Designing a minibinder against a DUF86 domain-containing protein

The target is a DUF86 domain-containing protein from Pseudorhizobium.

Target sequence: MNDRLQLYLEQMEKAAREACEFTHGRDYEAFINDTRTQKAVGMTLIILGEGVTRLERDYPAVVRDHPEIEWQQIIGMRDRAARGYLTLDMNIIWETVQSSIPDLLDRLQTLRHWRRQGE

Starting binder sequence: DDEEDDEEAEELLEELEEKYEEFQELIEELYETDDEEIEEEAEEVFEEIQKLALELVEKYGVDFMDVFEKYLWMAAILYVQYLAYLMRKQ

Predicted complex (target, then binder):
């Protein structure tokens, strides 16, 4: 398998895992009062969205073949983070990490497994 | 007028590259010191990278992929790696 594809997927999976780790054991009140964690999570969303953009550019078949992943929603989060929206709506950031990122992490791990093995 | 815009975009791209290099140095210093003042400075430089990248795309029409892939994404990776290092150290 192409080493570049594996690098993109590995970096995306790591970013998704770190978003979960940064928020693990925290409730919403702890999150909203912890600026370092908010910024760290925002940056993982930038990494994820840019990873999707790179996949669409370099490996469009991978994006097309895996519609179970909400590729455009991830790009939308990157666009918001790049515009500094983190100061505007931490509720959306929190909800994304709590409800969407764990599923994305699982799907990325599955995708990396199949692509690494060619199966 | 179009020629002036091209020169302005090139100056911003040079500034963006300089800010990215500054950010790399601050992150390297953070691994050695974990100094809150250096971390605040790194965050300010990252915000400058974001602003420069956005201005290049929205005002001067620079390709979004060229700016985010080369500078913002790499800067975000560096910072997240440092923050993850800190959390494991605690």
């Amino acid at each position: 398998m192409n080493d570049r594809l594996q690098l993109y997927l590995e970096q995306m999976e790591k970013a998704a895992r770190e978003a979960c780790e940064f928020t693990h054991g925290r409730d919403y009140e702890a999150f909203i009062n912890d600026t370092r964690t908010q910024k760290a999570v925002g940056m993982t969303l930038i990494i994820l969205g840019e990873g999707v953009t790179r996949l669409e550019r370099d490996y469009p078949a991978v994006v097309r073949d895996h519609p179970e992943i909400e590729w455009q929603q991830i790009i939308g989060m990157r666009d918001r983070a790049a515009r500094g929206y983190l100061t505007l709506d931490m509720n959306i950031i929190w909800e994304t990490v709590q409800s969407s990122i764990p599923d994305l992490l699982d799907r990325l791990q599955t995708l990396r497994h199949w692509r690494r093995q060619g199966e | 007028d179009d020629e002036e815009d091209d020169e302005e975009a090139e100056e911003l791209l040079e500034e963006l590259e300089e800010k990215y290099e500054e950010f790399q140095e601050l992150i390297e210093e953070l691994y050695e010191t974990d100094d809150e003042e250096i971390e605040e400075e790194a965050e300010e430089v990252f915000e400058e990278i974001q602003k420069l990248a956005l201005e290049l795309v929205e005002k001067y029409g620079v390709d979004f992929m060229d700016v985010f892939e080369k500078y913002l994404w790499m800067a975000a990776i560096l910072y997240v790696q440092y923050l993850a290092y800190l959390m494991r150290k605690q």

All the complexes described here are computer models, and the binding outcomes drawn from them are predicted rather than measured.

The first variant combines M65→Q and L83→P in the binder's third helix, and it comes out behind the starting design in the prediction. Originally, M65 lies against target T53, R54 and R57, and L83 against target F22, R36 and A40. The variant cannot be placed reliably on the target. Proline lacks a backbone amide hydrogen and may disrupt the helix, but its effect cannot be separated from that of the glutamine. The starting design remains the parent, the best design so far and the one to which new substitutions are made.

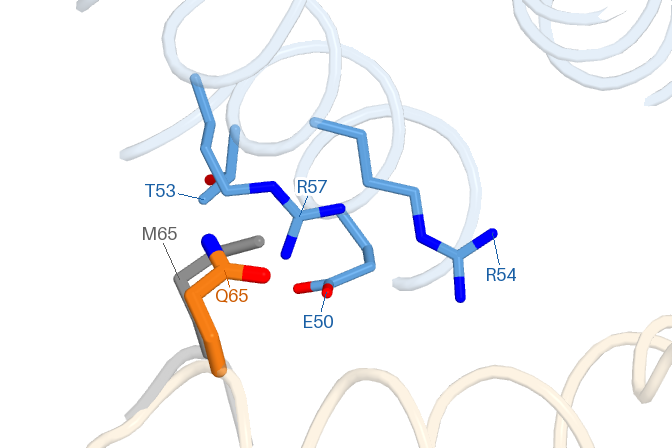
M65→Q near target E50, T53, R54 and R57, with the variant laid onto the parent's pose, the old side chain gray, the new one orange and target residues blue. Here and below, any dashes link polar atoms that lie close in one sampled model; the text goes by what most predictions agree on, which may be fewer bonds.

E69→M, also in the third helix, is predicted to be harmless. The glutamate forms salt bridges with target R54 and R57 but sits close to the like charge of target E50. Methionine gives up those bridges and rests against E50. The lost attraction and the relieved repulsion may roughly cancel. With nothing gained, the parent keeps E69.

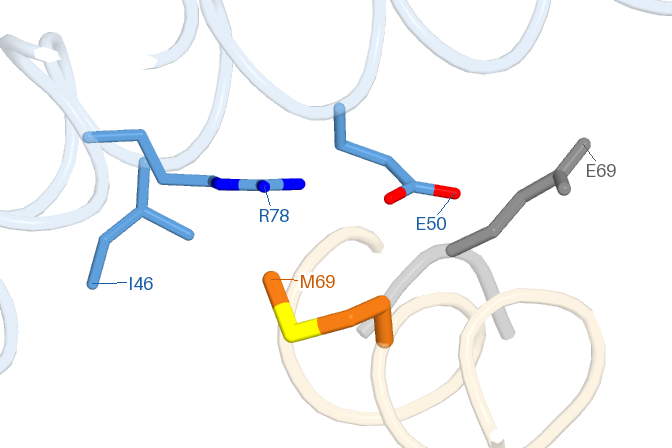
E69→M with target I46, E50 and R78, the old binder superimposed on the new pose.

Toward the end of the same helix, L83→F comes out ahead in the prediction. Phenylalanine keeps the leucine's contacts with target F22, R36 and A40 and also reaches T37. Other contacts shift: binder Y79 meets target A40 and binder E47 pairs with target K39, while binder W73 loses a hydrogen bond to the backbone of target I47. The broader aromatic side chain probably covers this patch more fully. This variant becomes the parent.

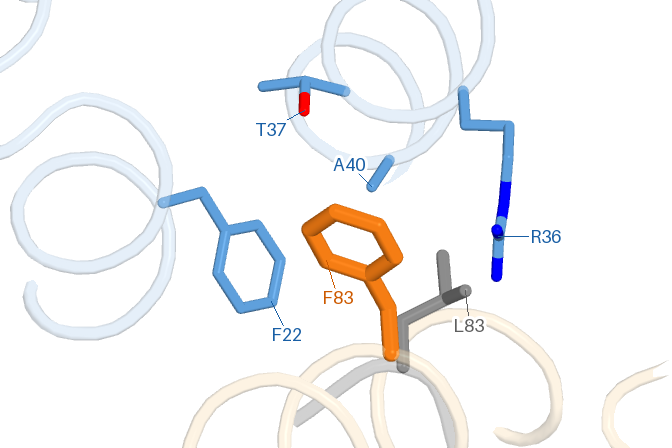
L83→F among target F22, R36, T37 and A40.

Pairing E39→Y in the second helix with A76→W in the third is predicted to be very harmful. In the parent, E39 forms a salt bridge with target R36, and the small A76 sits against target M43 and I47. The variant has no dependable modeled arrangement. Tryptophan may be too large for the alanine's space, and tyrosine removes a charge pair, so either could be responsible. Neither is kept.

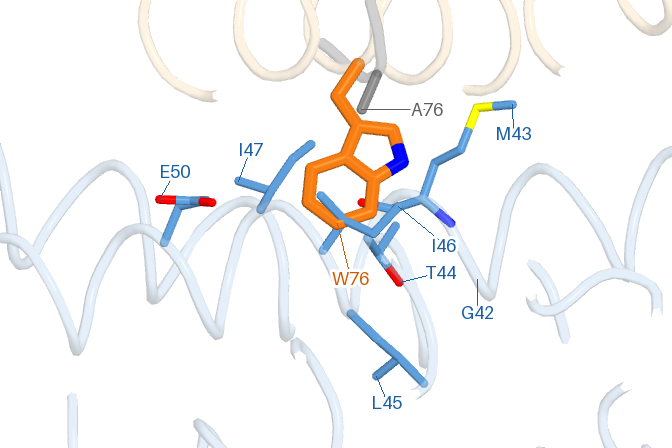
A76→W overlaid on the parent's pose, with target residues including M43, I46, I47 and E50.

With Y79→D, the design falls far behind in the prediction. The parent's tyrosine, on the third helix, covers target A40 and M43, whereas the variant finds no convincing position. Aspartate is short and costly to remove from water, so it is probably a poor replacement for a ring lying on nonpolar side chains. Y79 stays.

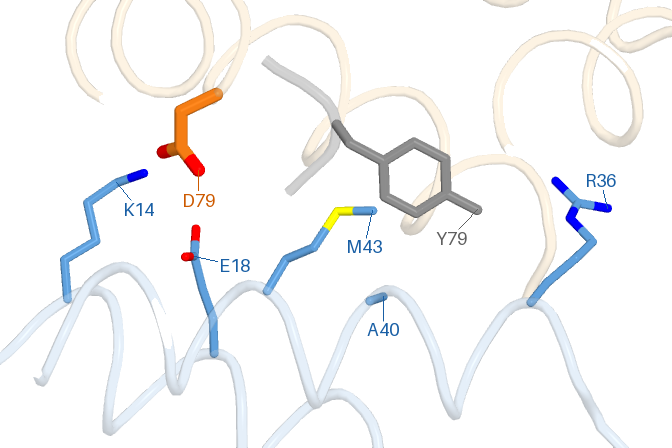
Y79→D overlaid on the parent's pose, near target K14, E18, R36, A40 and M43.

The second-helix substitution Q50→M comes out about level with the parent in the prediction. Glutamine donates a hydrogen bond to the backbone of target A81, while methionine instead touches target A82, Y85 and L86. Among other shifts, binder L72 gains contact with target I46 and binder F68 loses target A82. This looks like an even exchange of a polar interaction for nonpolar packing, and the parent is unchanged.

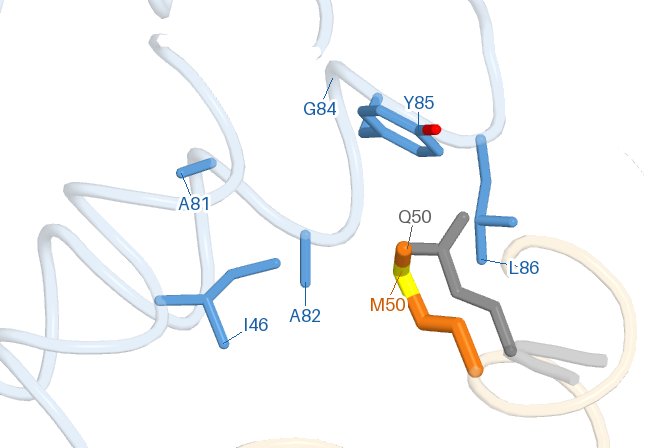
Q50→M beside target I46, A81, A82, G84, Y85 and L86.

A variant carrying E39→R and V80→F lands far behind in the prediction. The parent's V80, on the third helix, nestles among target E18, F22, M43, T44 and I47, where a phenyl ring may not fit. Arginine at binder position 39 would also put a positive charge by target R36, in place of a salt bridge. Both explanations are inferences, since the variant's placement is uncertain, and both substitutions are dropped.

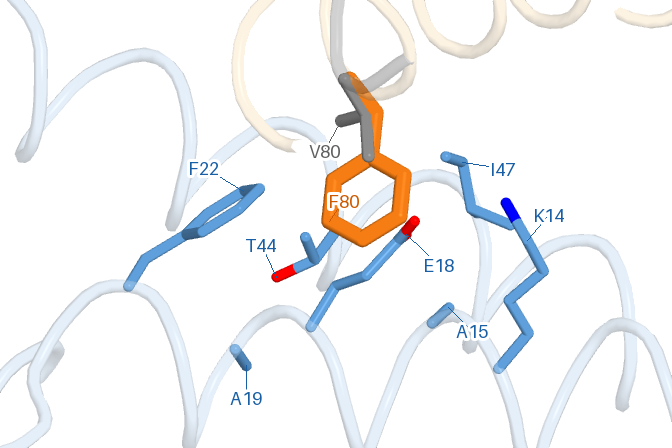
V80→F overlaid on the parent's pose, with target residues including E18, F22, T44 and I47.

On its own, V80→H is predicted to be harmful. The model gives no trustworthy contacts to compare with those of valine. Histidine is larger and more polar, and its result, like that of the phenylalanine variant, is consistent with a snug site around target F22, M43 and I47 that suits a compact nonpolar group. The parent retains V80.

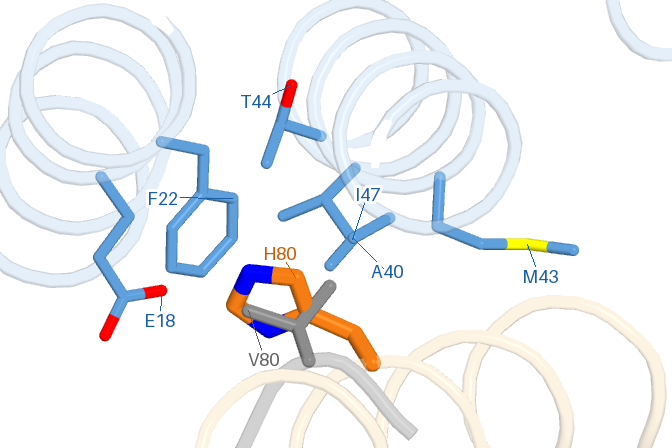
V80→H among target E18, F22, A40, M43, T44 and I47.

F46→Y, in the second helix, comes out behind in the prediction. Phenylalanine leans on target M43 in the parent, and the tyrosine variant cannot be positioned with confidence. The only chemical difference is a hydroxyl group, which may be crowded or lack a hydrogen-bond partner in these nonpolar surroundings. F46 is kept.

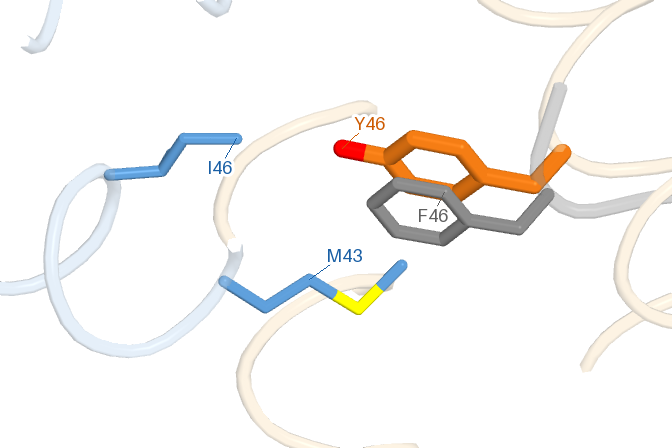
F46→Y next to target M43 and I46.

The single substitution A76→I is predicted to be very harmful. Alanine's methyl group fits against target M43 and I47, and with isoleucine there the model settles on no reliable complex. Since both residues are nonpolar, size and shape are the likely cause: the helices seem to approach too closely for a branched side chain. The same reading fits the earlier variant with tryptophan here. Alanine remains.

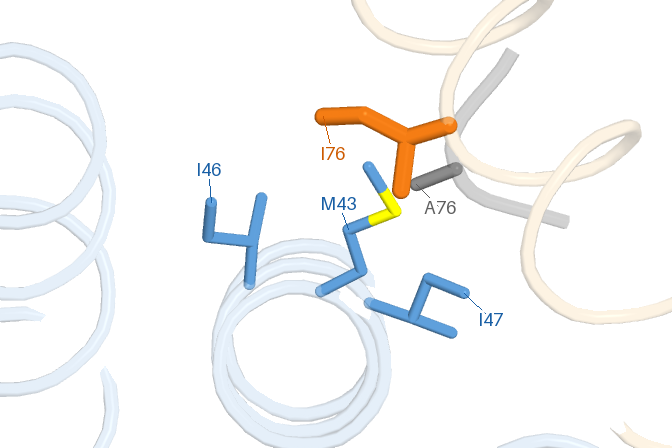
A76→I facing target M43, I46 and I47.

One turn earlier on the third helix, W73→N comes out far ahead in the prediction. Tryptophan touches target I47, E50 and R54, while asparagine touches only E50, and binder M65 picks up contact with target R57. The contacts alone do not explain so large a gain. Possibly a small polar residue suits the charged surroundings better, or lets the helix seat more easily than the bulky indole does. The new parent carries N73 along with F83.

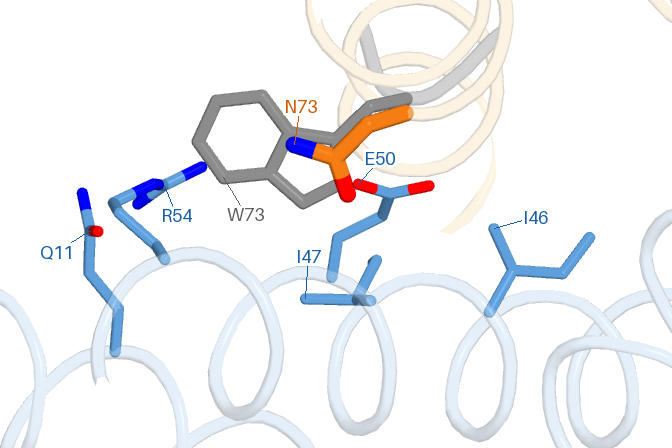
W73→N with target Q11, I46, I47, E50 and R54.

Together, E43→W in the second helix and R88→K at the end of the third are predicted to be helpful. Where glutamate touches only target K39, tryptophan spreads across T35, R36 and K39, and an indole is well suited to lying along the long side chains of arginine and lysine. Binder R88 has a salt bridge with target E21, but K88 makes no lasting contact. Elsewhere, target R57 exchanges binder E69 for D63 as its salt-bridge partner, binder Y79 reaches target K39, and binder Q50 loses its hydrogen bond. The tryptophan is a plausible source of the gain, though it is not tested alone. Both substitutions pass into the parent.

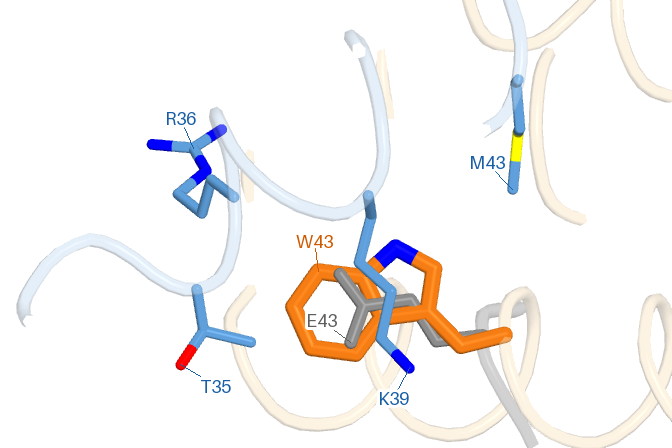
E43→W beside target T35, R36, K39 and M43.

Combining L54→Y in the second helix with N73→K puts the design behind in the prediction. Tyrosine rests against target R83, which leucine only grazes. Lysine keeps the contact with target E50 and adds a salt bridge to it, and binder Q50 regains its hydrogen bond to target A81. These apparently favorable contacts do not account for the outcome, which shows that an added charge pair need not mean a better design. The parent keeps L54 and N73.

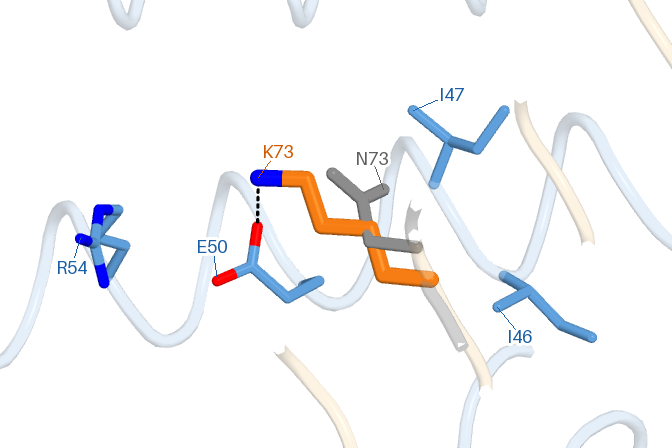
N73→K near target I46, I47, E50 and R54.

The variant with W43→E and M65→R comes out behind in the prediction. Restoring glutamate gives up target T35 and R36, leaving only K39. At binder position 65, methionine lies along target R54 and R57, whereas arginine touches only R57 and brings a like charge close to it. The salt bridge from binder D63 to R57 disappears, as does the contact of binder Y79 with target K39. Reduced packing and repulsion may both contribute, and the parent stands.

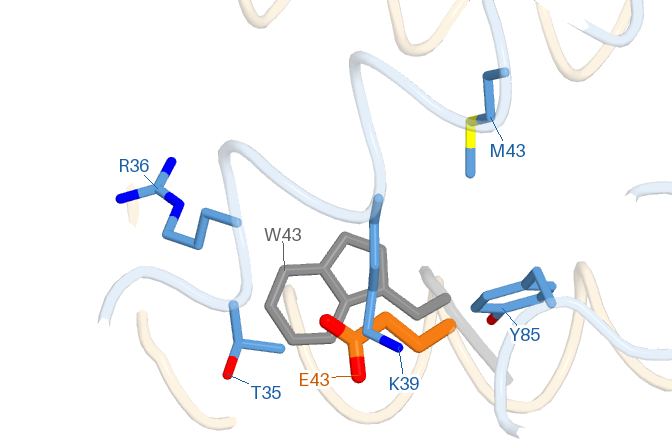
W43→E with target T35, R36, K39, M43 and Y85.

W43→N together with E69→M is predicted to be harmful. Asparagine reaches only target K39, and methionine trades a salt bridge with target R54 for packing against E50 and R54. Binder D63 and Y79 again lose their respective contacts with target R57 and K39. Because E69→M is harmless in the starting design, suspicion falls on the loss of tryptophan, although the surrounding sequence now differs. Neither substitution is adopted.

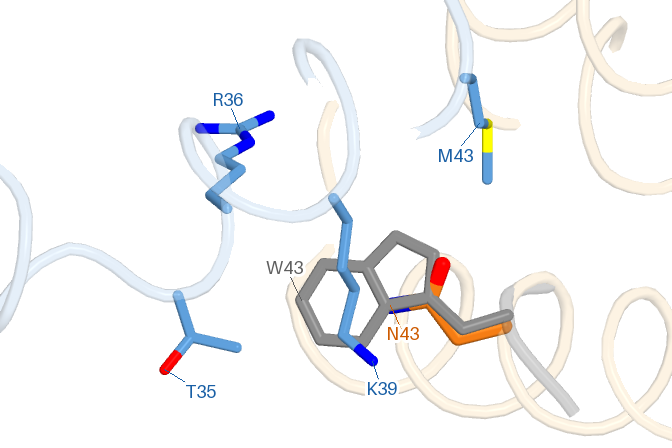
W43→N near target T35, R36, K39 and M43.

L54→A is predicted to be harmless. Leucine only brushes target R83, and alanine has no persistent contact with the target, so this position probably contributes little to the interface. The variant offers no advantage, and the parent keeps its leucine.

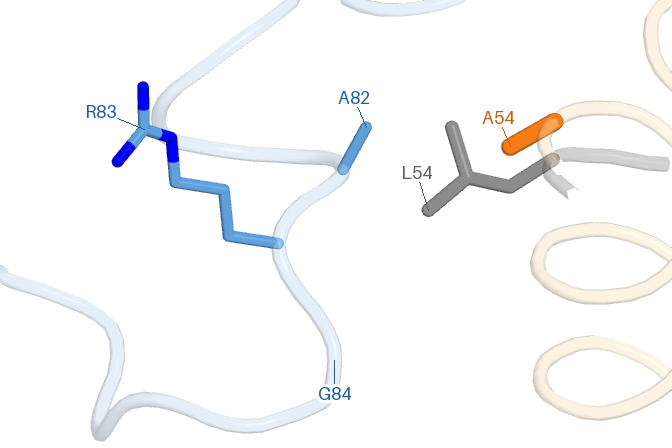
L54→A beside target A82, R83 and G84.

The best design overall carries E43→W, W73→N, L83→F and R88→K. It comes out far ahead of the starting design in the prediction, and its interface is modeled with confidence.

Final binder sequence: DDEEDDEEAEELLEELEEKYEEFQELIEELYETDDEEIEEEAWEVFEEIQKLALELVEKYGVDFMDVFEKYLNMAAILYVQYFAYLMKKQ

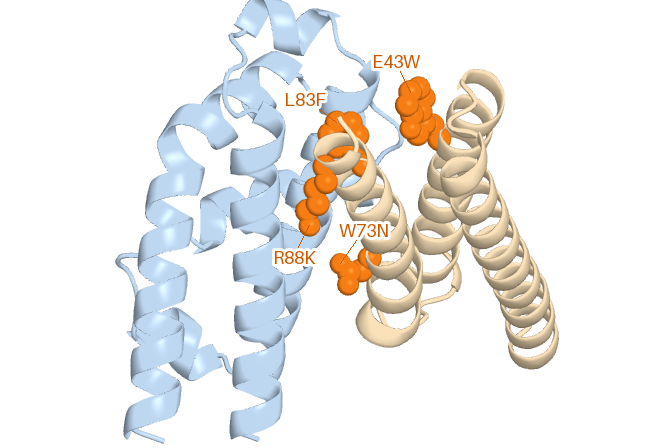
The whole final complex, with the target pale blue, the binder pale orange and the side chains that differ from the start shown as orange spheres.

The predictions favor a binder whose third helix fits closely against the nonpolar surface formed by target F22, A40, M43 and I47. At the center, they favor small nonpolar side chains, alanine at binder position 76 and valine at 80. Around these they favor aromatic rings: phenylalanine at 46 and 83, tyrosine at 79 and, on evidence from paired substitutions only, tryptophan at 43 across target T35, R36 and K39. At binder position 73, beside target E50, the small polar asparagine is strongly preferred to tryptophan.

At the rim, acidic binder residues meet the target's arginines in the final model: D34 and E39 pair with R36, E58 with R83, D63 with R57, and E69 with R54. Not every such pair appears essential, since E69 can be replaced harmlessly in the starting design, and binder positions 50 and 54 also allow some change. The predictions argue against added bulk at 76 or 80, a hydroxyl on the ring at 46 and a short acidic residue at 79. Less certainly, because these come only in combination, they also disfavor proline within the contact helix and positive charges facing the target's arginines.